Researcher: The target is bis(5'-adenosyl)-triphosphatase from Mesangiospermae.

Target sequence: MATLVSPVSCFRSSLAAAAVRFPIARASFRCSSSTEMETEHYKFGAYKIDQREVFYSTHLSYALVNLRPLLPGHILLFNFFFFIPRKRREVKRFVDLTPEETSDLWISAQKVGKQLEKYHRASSLTFAIQDGPQAGQTVPHVHIHIVPRKGGDFENNDEIYDAIDEKEKELKNTLDLDKERKDRSMEEMAQEADEYRKLFS

Starting minibinder: DKELERKKAELFSLIYKIYETIYENDHIDIVDYGKEITFILQTYIQLKPSKAKIKKALRTARRVLRKVEEKAAQ

Backbone model:
């Protein structure tokens, strides 16, 4: 299970300056909701994340299974997911990550992508970031779409990018879409996440 | 399993305190503890970590917390 940060304005010295300090109110906050955070949910801006969706985590990144994956193994990799009571580093834009955050995110993407490509018997990977609202970013947290690819998975190879754009719209706002679209149950997502966790033990 | 849930709850509390201490103190860099924190988190998110693994994660988390608290006092 897991928690979070918001953006902080200063760049630290060389390696030690990797994390950006969160500008916050000075209120002393005890984890009065430790049971709530301990049970199952991480908050990510306006979104609640169920810990059963998380299958990979480093000190700076974490990966989630999707409610409606575009293709088998489509996952989201986020920067930071830990809740910190008084100070939450929240980085909205990829371009504002520190060097250490950037490196950790992409090394994680490489490791996760490699394992999921093999697991799904794919032969290629799509990695995509939509950074900023005009690029289609809908969630105010840096994240990478990772999609294992097989020959013929889309009729036109470029269709993946339109699909990712539509997926971003789903992330922000699950519009009242056709009831015939099927969300996966939490149990299905948890089972998928458990299978993926075994790949990184 | 109630014992596993209790140990995972303890582990989460330690993770929370580690992050809180690091982010309350500008001179502490989370990167200096990255491998330990990653191990702790990877263990925490497992559905059923082995008894040995969860015990090691708890020991590691307690050690990291002591280190960051000592650093915070400087």
């Amino acid at each position: 299970m897991a928690t979070l940060v918001s953006p902080v304005s200063c760049f630290r010295s060389s390696l030690a300056a990797a994390a950006v300090r969160f500008p916050i109110a000075r209120a002393s906050f005890r984890c009065s909701s430790s049971t709530e955070m301990e049970t199952e949910h991480y908050k990510f801006g306006a979104y609640k994340i169920d810990q059963r969706e998380v299958f990979y985590s480093t000190h700076l990144s974490y990966a989630l299974v999707n409610l409606r994956p575009l293709l088998p193994g489509h996952i989201l990799l986020f920067n930071f997911f830990f809740f910190i009571p008084r100070k939450r580093r929240e980085v909205k834009r990829f371009v504002d990550l520190t060097p250490e955050e950037t490196s950790d995110l992409w090394i994680s993407a490489q490791k996760v992508g490699k394992q999921l490509e093999k697991y799904h018997r794919a032969s290629s990977l799509t990695f995509a970031i939509q950074d900023g609202p005009q690029a289609g970013q809908t969630v105010p947290h840096v994240h990478i779409h990772i999609v294992p690819r097989k020959g013929g998975d889309f009729e036109n190879n470029d269709e993946i990018y339109d699909a990712i754009d539509e997926k971003e719209k789903e992330l922000k706002n699950t519009l009242d879409l056709d009831k015939e679209r099927k969300d996966r149950s939490m149990e299905e997502m948890a089972q998928e996440a458990d299978e993926y966790r075994k790949l990184f033990s | 399993d109630k014992e596993l849930e209790r140990k995972k709850a303890e582990l989460f509390s330690l993770i929370y305190k580690i992050y809180e201490t690091i982010y309350e103190n500008d001179h502490i860099d989370i990167v200096d503890y990255g491998k330990e924190i990653t191990f702790i988190l990877q263990t925490y998110i497992q559905l059923k970590p082995s008894k040995a693994k969860i015990k090691k994660a708890l020991r590691t988390a307690r050690r990291v917390l002591r280190k960051v608290e000592e650093k915070a006092a400087q």

Every structure and binding outcome here comes from computation rather than measurement.

Is Lys53→Tyr in the binder tolerated without loss of predicted affinity?

Modeller: Yes, predicted affinity is about unchanged, so the starting design remains our reference. Lys53, on the binder's third helix, only grazes target Ser201. The pose shifts and tyrosine finds no steady partner, suggesting that this position contributes little.

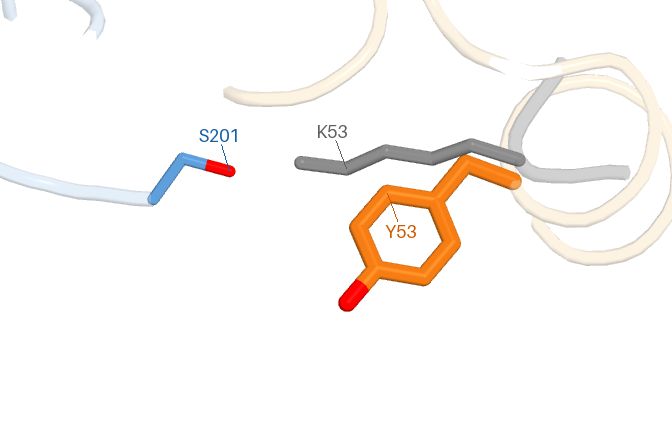
Binder Lys53→Tyr near target Ser201, with the old side chain gray, the new one orange and target residues blue. Throughout, dashed lines are the polar contacts of just the one model drawn; the discussion ignores those that don't recur across predictions.

Researcher: Is the Phe12→Met + Ile15→Met + Ile28→Met candidate predicted to bind more tightly than the reference?

Modeller: No, far less tightly, with no reliable pose. In the reference, first-helix residues Phe12 and Ile15 rest against target Tyr42 and Phe82 respectively, while loop residue Ile28 has no steady contact. Flexible methionines may fit those aromatic rings less well, but no single mutation can be blamed.

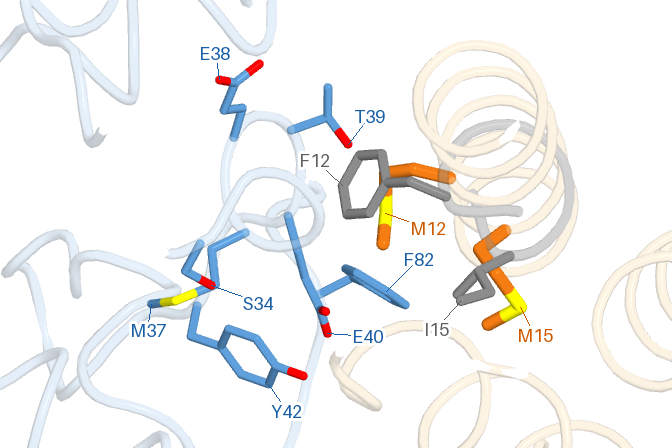
Binder Phe12→Met + Ile15→Met, with target residues including Tyr42 and Phe82.

Researcher: Tell me what Gln46→Glu does to predicted affinity.

Modeller: It leaves it about unchanged. Gln46, in the loop after the binder's second helix, brushes target Arg197 and Ser201. Glutamate could in principle pair with the arginine, but in the shifted pose it only skims it, forming no salt bridge.

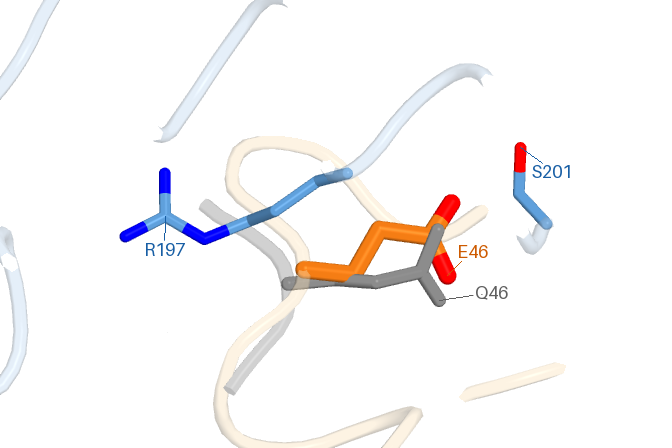
Binder Gln46→Glu beside target Arg197 and Ser201.

Researcher: With Ser13→Lys + Ile37→Leu + Gln46→Asn, is modelled binding tightened or loosened?

Modeller: Seemingly neither. Position 13, on the first helix, has no steady target contact either way. On the second helix, Leu37 lies against target His59 as the similarly sized isoleucine does, and Asn46 still grazes target Arg197. Elsewhere, binder Tyr23 gains contact with target Arg88 while binder Ile30 loses target His59.

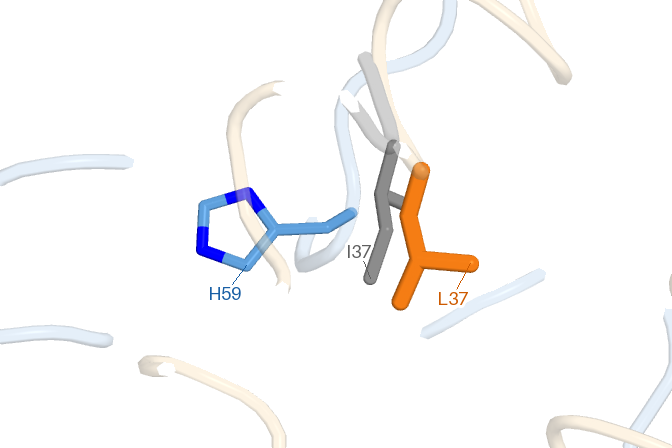
Binder Ile37→Leu next to target His59.

Researcher: Can I order Tyr16→Ile + Asp26→Trp + Ile30→Val without worrying about losing binding?

Modeller: No, binding is predicted to drop. Ile16, on the first helix, keeps tyrosine's contacts with target Phe83 and Pro85. Val30, on the second, still meets target His59, and loop position 26 remains without a partner. The pose moves, however: binder Leu41 trades target Phe82 for Phe83, and binder Ile45 loses target Val54. Despite some new contacts, the smaller side chains may fit less snugly, though their effects can't be separated from the tryptophan's.

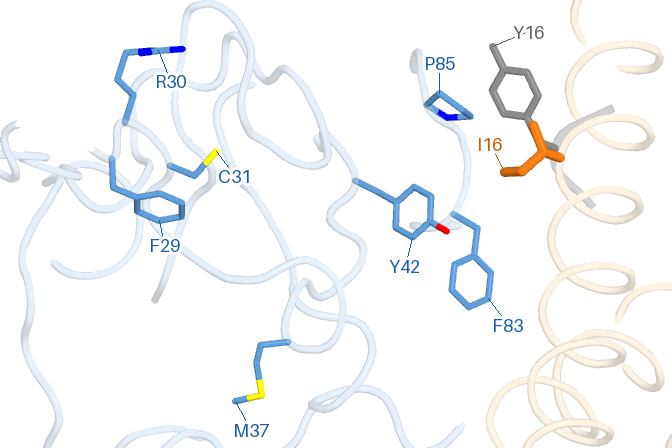
Binder Tyr16→Ile, with target residues including Phe83 and Pro85.

Researcher: What's the likely effect of Gln42→Ile?

Modeller: A large predicted loss in binding, with no dependable pose. Gln42, on the binder's second helix, hydrogen-bonds to the backbone of Ser57 in a target strand. Isoleucine's side chain cannot make that bond, so this lone mutation suggests that the glutamine is an important anchor.

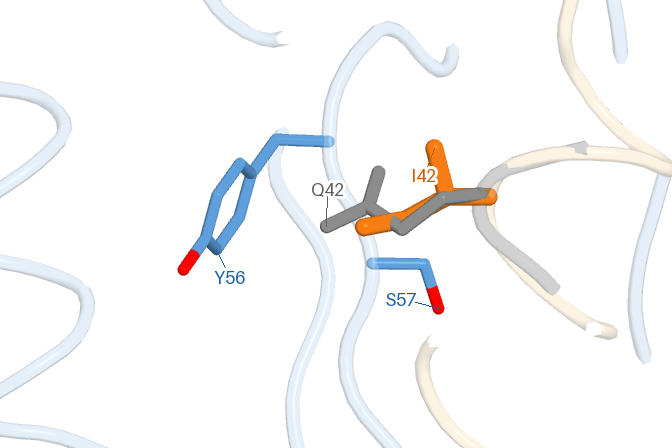
Binder Gln42→Ile, laid onto the reference pose, beside target Tyr56 and Ser57.

Researcher: Is Lys53→Arg tolerated without loss of predicted affinity?

Modeller: Yes, with predicted affinity much the same. Arginine keeps the positive charge and the glancing contact with target Ser201. The pose shifts and binder Leu41 leaves target Phe82, at no evident cost. Together with the tyrosine result, this marks position 53 as peripheral.

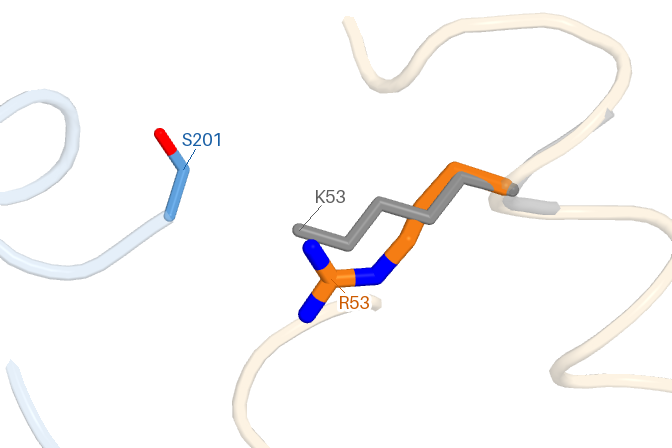
Binder Lys53→Arg near target Ser201, with the old binder laid onto the new pose.

Researcher: Does the Ile45→Leu candidate bind more tightly than the reference in the predictions?

Modeller: No, about as tightly. Ile45, ending the second helix, lies across target Val54, Phe55 and Tyr56, and makes a backbone hydrogen bond to target Arg197. In a shifted pose, leucine keeps Val54 and Tyr56, gives up the other two and reaches target Ser57, as does binder Leu41. This largely hydrophobic patch seems to accept either shape.

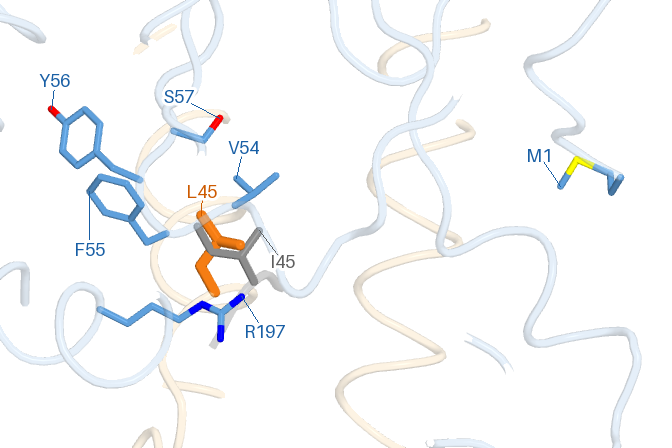
Binder Ile45→Leu, with target residues including Val54, Phe55, Tyr56, Ser57 and Arg197.

Researcher: Tell me what Glu20→Ser + Asp29→Asn + Tyr44→Ser does to predicted affinity.

Modeller: It lowers it sharply, leaving no trustworthy pose. In the reference, first-helix Glu20 rests on target Pro85, loop residue Asp29 has no steady contact, and second-helix Tyr44 lightly touches target Glu38 and Tyr42. Serine offers less surface for packing and supports helices poorly, which may matter more than those modest contacts suggest.

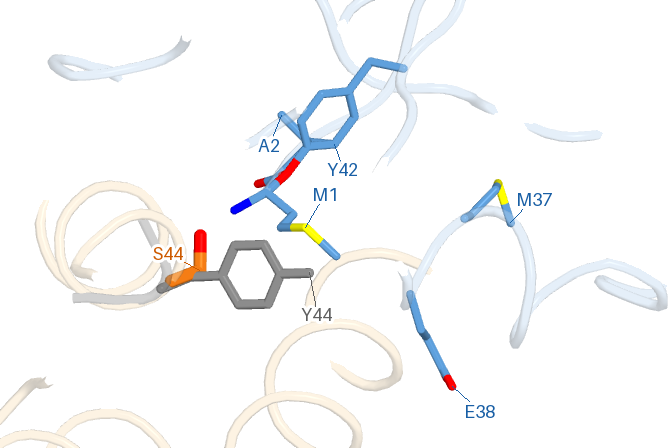
Binder Tyr44→Ser, laid onto the reference pose, with target residues including Glu38 and Tyr42.

Researcher: With Glu20→Leu + Ile28→Val + Tyr44→Arg, is modelled binding tightened or loosened?

Modeller: Greatly loosened, by the look of it, and again no pose is convincing. Leucine and arginine are sizeable and suit helices, so small size and poor helix support cannot explain both losses. Both candidates replace binder Glu20 and Tyr44, hinting that at least one matters, although each also carries a loop mutation. The reference contacts don't explain so large a drop.

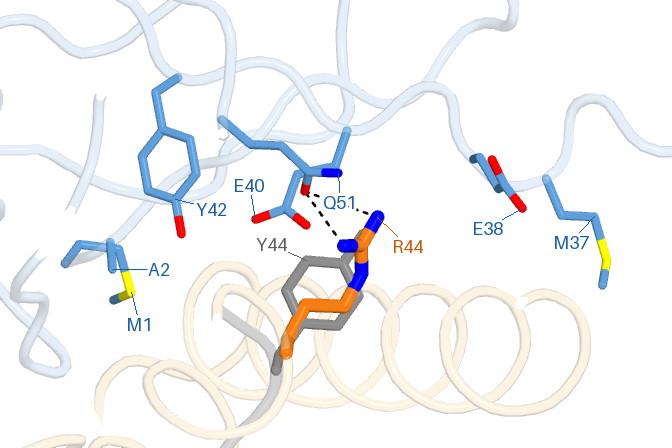
Binder Tyr44→Arg, with target residues including Glu38, Glu40, Tyr42 and Gln51.

Researcher: Can I order Val31→Ile without worrying about losing binding?

Modeller: Yes, predicted binding holds steady, though with no gain to carry forward. Both side chains rest against target Glu100 from the binder's second helix, so the extra carbon seems to add little. As the pose shifts, binder Tyr44 picks up target Phe83 and binder Leu41 loses target Phe82.

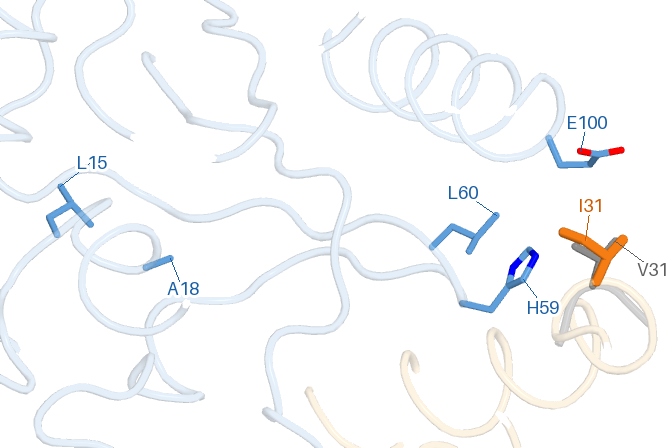
Binder Val31→Ile, with target residues including His59, Leu60 and Glu100.

Researcher: What's the likely effect of Phe12→Tyr?

Modeller: Likely no real change in predicted binding. The ring leaves target Tyr42 for target Phe83, and the tyrosine hydrogen-bonds to that residue's backbone. The pose shifts and binder Leu41 loses target Phe82, so the new bond may only offset what is given up.

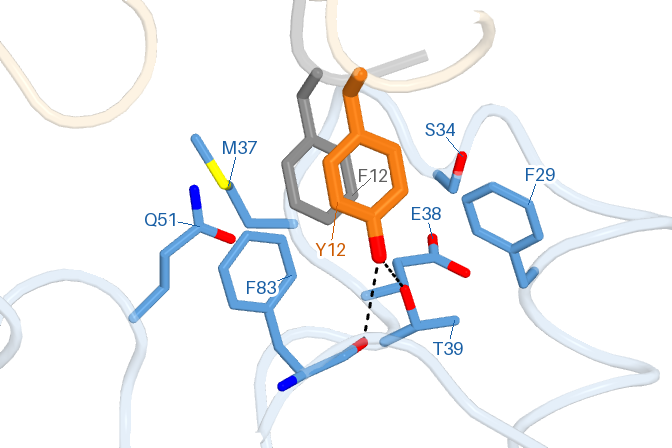
Binder Phe12→Tyr, with target residues including Glu38, Gln51 and Phe83.

Researcher: Is Tyr16→Lys tolerated without loss of predicted affinity?

Modeller: Yes, and predicted affinity even improves, making this the new reference. Tyrosine lies against target Phe83 and Pro85. In a shifted pose, lysine keeps Phe83 and forms a salt bridge with target Glu40. It probably suits the site because its carbon chain can lean on a ring while its charged tip reaches an acid, a pairing that neither tyrosine nor isoleucine offers.

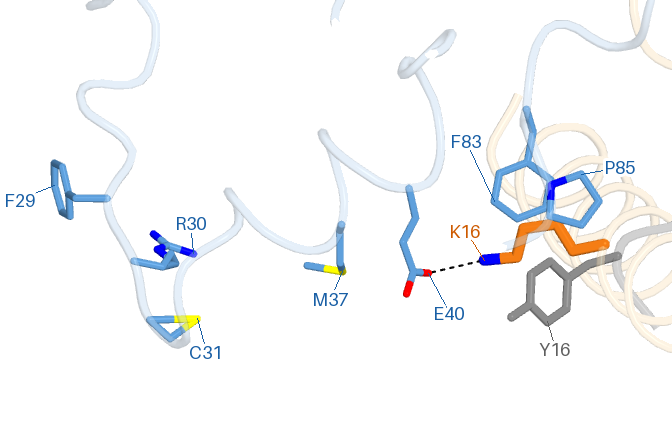
Binder Tyr16→Lys, with target residues including Glu40, Phe83 and Pro85.

Researcher: Is the Lys16→Tyr + Ile37→Leu + Leu47→Gly candidate predicted to bind more tightly than this reference?

Modeller: No, less tightly. Restoring tyrosine swaps the contacts with target Glu40 and Phe83 for packing against target Ile84 and Pro85. Leu37 keeps target His59. In the loop after the second helix, Leu47 rests on target Asp194, whereas glycine merely grazes target Arg197. The pose moves, and binder Tyr23 and Tyr44 lose target Phe80 and Phe82 respectively. The reversal at 16 probably contributes, given the previous candidate, and glycine may add to the loss.

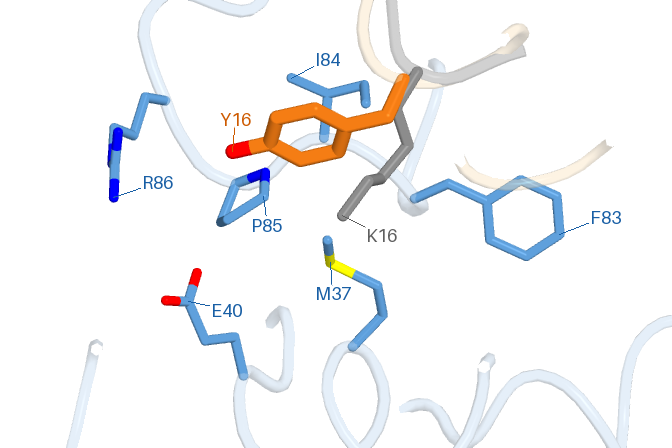
Binder Lys16→Tyr, with target residues including Glu40, Phe83, Ile84 and Pro85.

Researcher: Tell me what Tyr19→Ile does to predicted affinity.

Modeller: It lowers it severely, and no credible pose emerges. From the binder's first helix, Tyr19 nestles against target Phe80, Phe81 and Pro85 while hydrogen-bonding to the backbone of target His59. It thus links two target loops. Isoleucine lacks both the ring and the hydroxyl, so either or both could account for the loss.

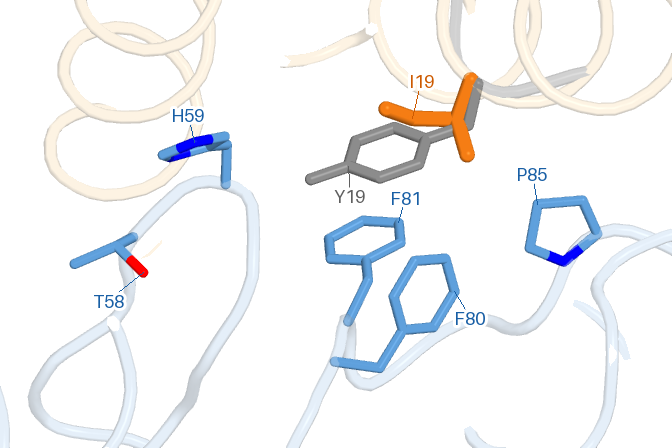
Binder Tyr19→Ile, laid onto the reference pose, among target Thr58, His59, Phe80, Phe81 and Pro85.

Researcher: With Leu41→Gln, is modelled binding tightened or loosened?

Modeller: Loosened, by the look of it. Second-helix Leu41 sits against target Phe81. Glutamine instead touches target Phe82 and hydrogen-bonds to target Ser57 and the backbone of Thr58. But the pose shifts, binder Tyr19 loses its bond to target His59, and binder Tyr23 trades target Phe80 for Phe81. The new polar bonds apparently don't repay the disruption around these hydrophobic rings.

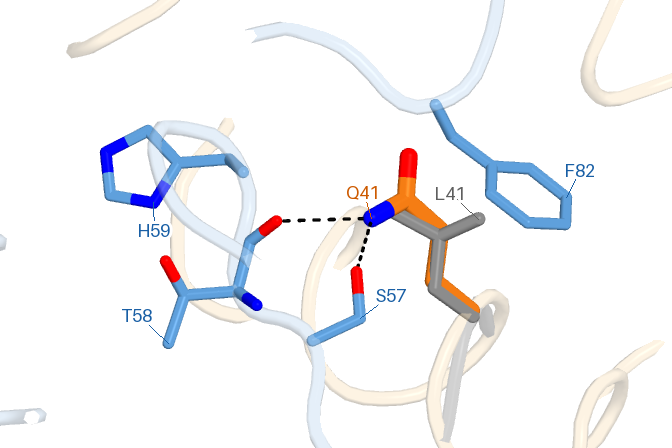
Binder Leu41→Gln near target Ser57, Thr58, His59 and Phe82, with the old binder laid onto the new pose.

Researcher: Can I order His27→Asn + Asp29→Ser + Leu47→Pro without worrying about losing binding?

Modeller: Yes, binding is predicted to improve, so this becomes the reference. Positions 27 and 29, in the loop between the first two helices, have no steady target contact before or after. Pro47 rests on target Arg197 in place of leucine's contact with Asp194. Binder Glu20 also gains target Phe83, and binder Tyr44 gains a backbone hydrogen bond to target Gln51. Proline may stiffen its loop where glycine would relax it, but the gain belongs to all three mutations together.

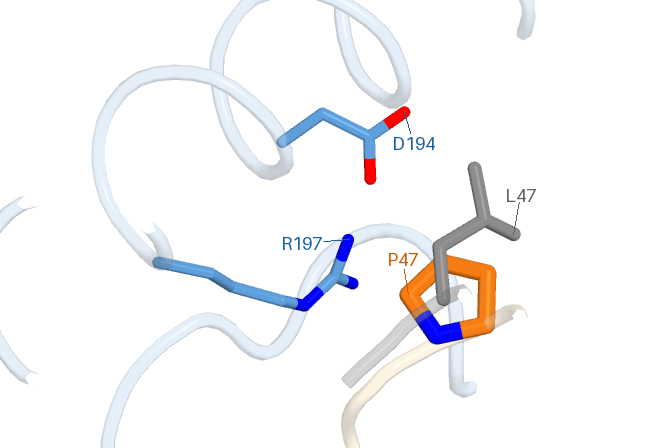
Binder Leu47→Pro beside target Asp194 and Arg197.

Researcher: Which design comes out best overall?

Modeller: That one, which carries Tyr16→Lys + His27→Asn + Asp29→Ser + Leu47→Pro. It has a confidently modelled interface and is predicted to bind far better than the starting design.

Final sequence: DKELERKKAELFSLIKKIYETIYENDNISIVDYGKEITFILQTYIQPKPSKAKIKKALRTARRVLRKVEEKAAQ

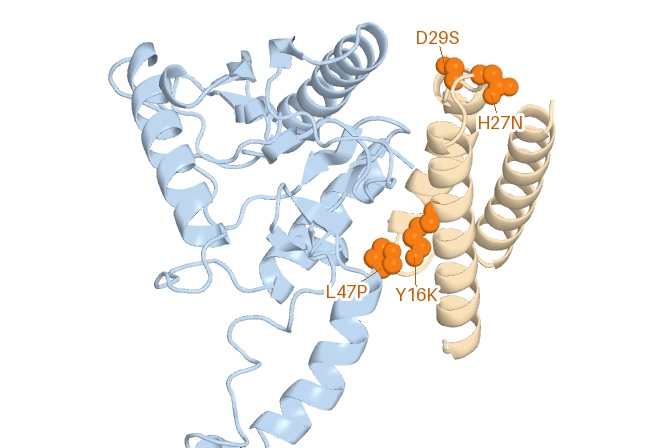
The final complex, with the target pale blue, the binder pale orange and side chains that differ from the start as orange spheres.

Researcher: So what does this target want from a binder?

Modeller: The predictions favor covering the target's Phe80 to Phe83 stretch and Pro85 with aromatic and aliphatic side chains: binder Phe12, Ile15, Tyr19, Tyr23, Leu41 and Tyr44. Binder Ile45 extends that cover to target Val54 through Tyr56, where leucine also serves.

They also favor hydrogen bonds to the target backbone, from binder Gln42 to Ser57 and from binder Tyr19 and Thr38 to His59, although Thr38 is never varied. Lysine is preferred at binder position 16, but its salt bridge to target Glu40 is absent from the final model, where only the Phe83 contact persists. Binder Asn27, Ser29 and Pro47 are favored as a set, while positions 31, 46 and 53 tolerate the mutations tried without gain.

The predictions argue against isoleucine at binder position 19 or 42, glutamine at 41, replacing Glu20 and Tyr44 together, and the combined methionines at 12, 15 and 28. An added hydrogen bond alone is no assurance of better predicted binding when the surrounding contacts shift to make room for it.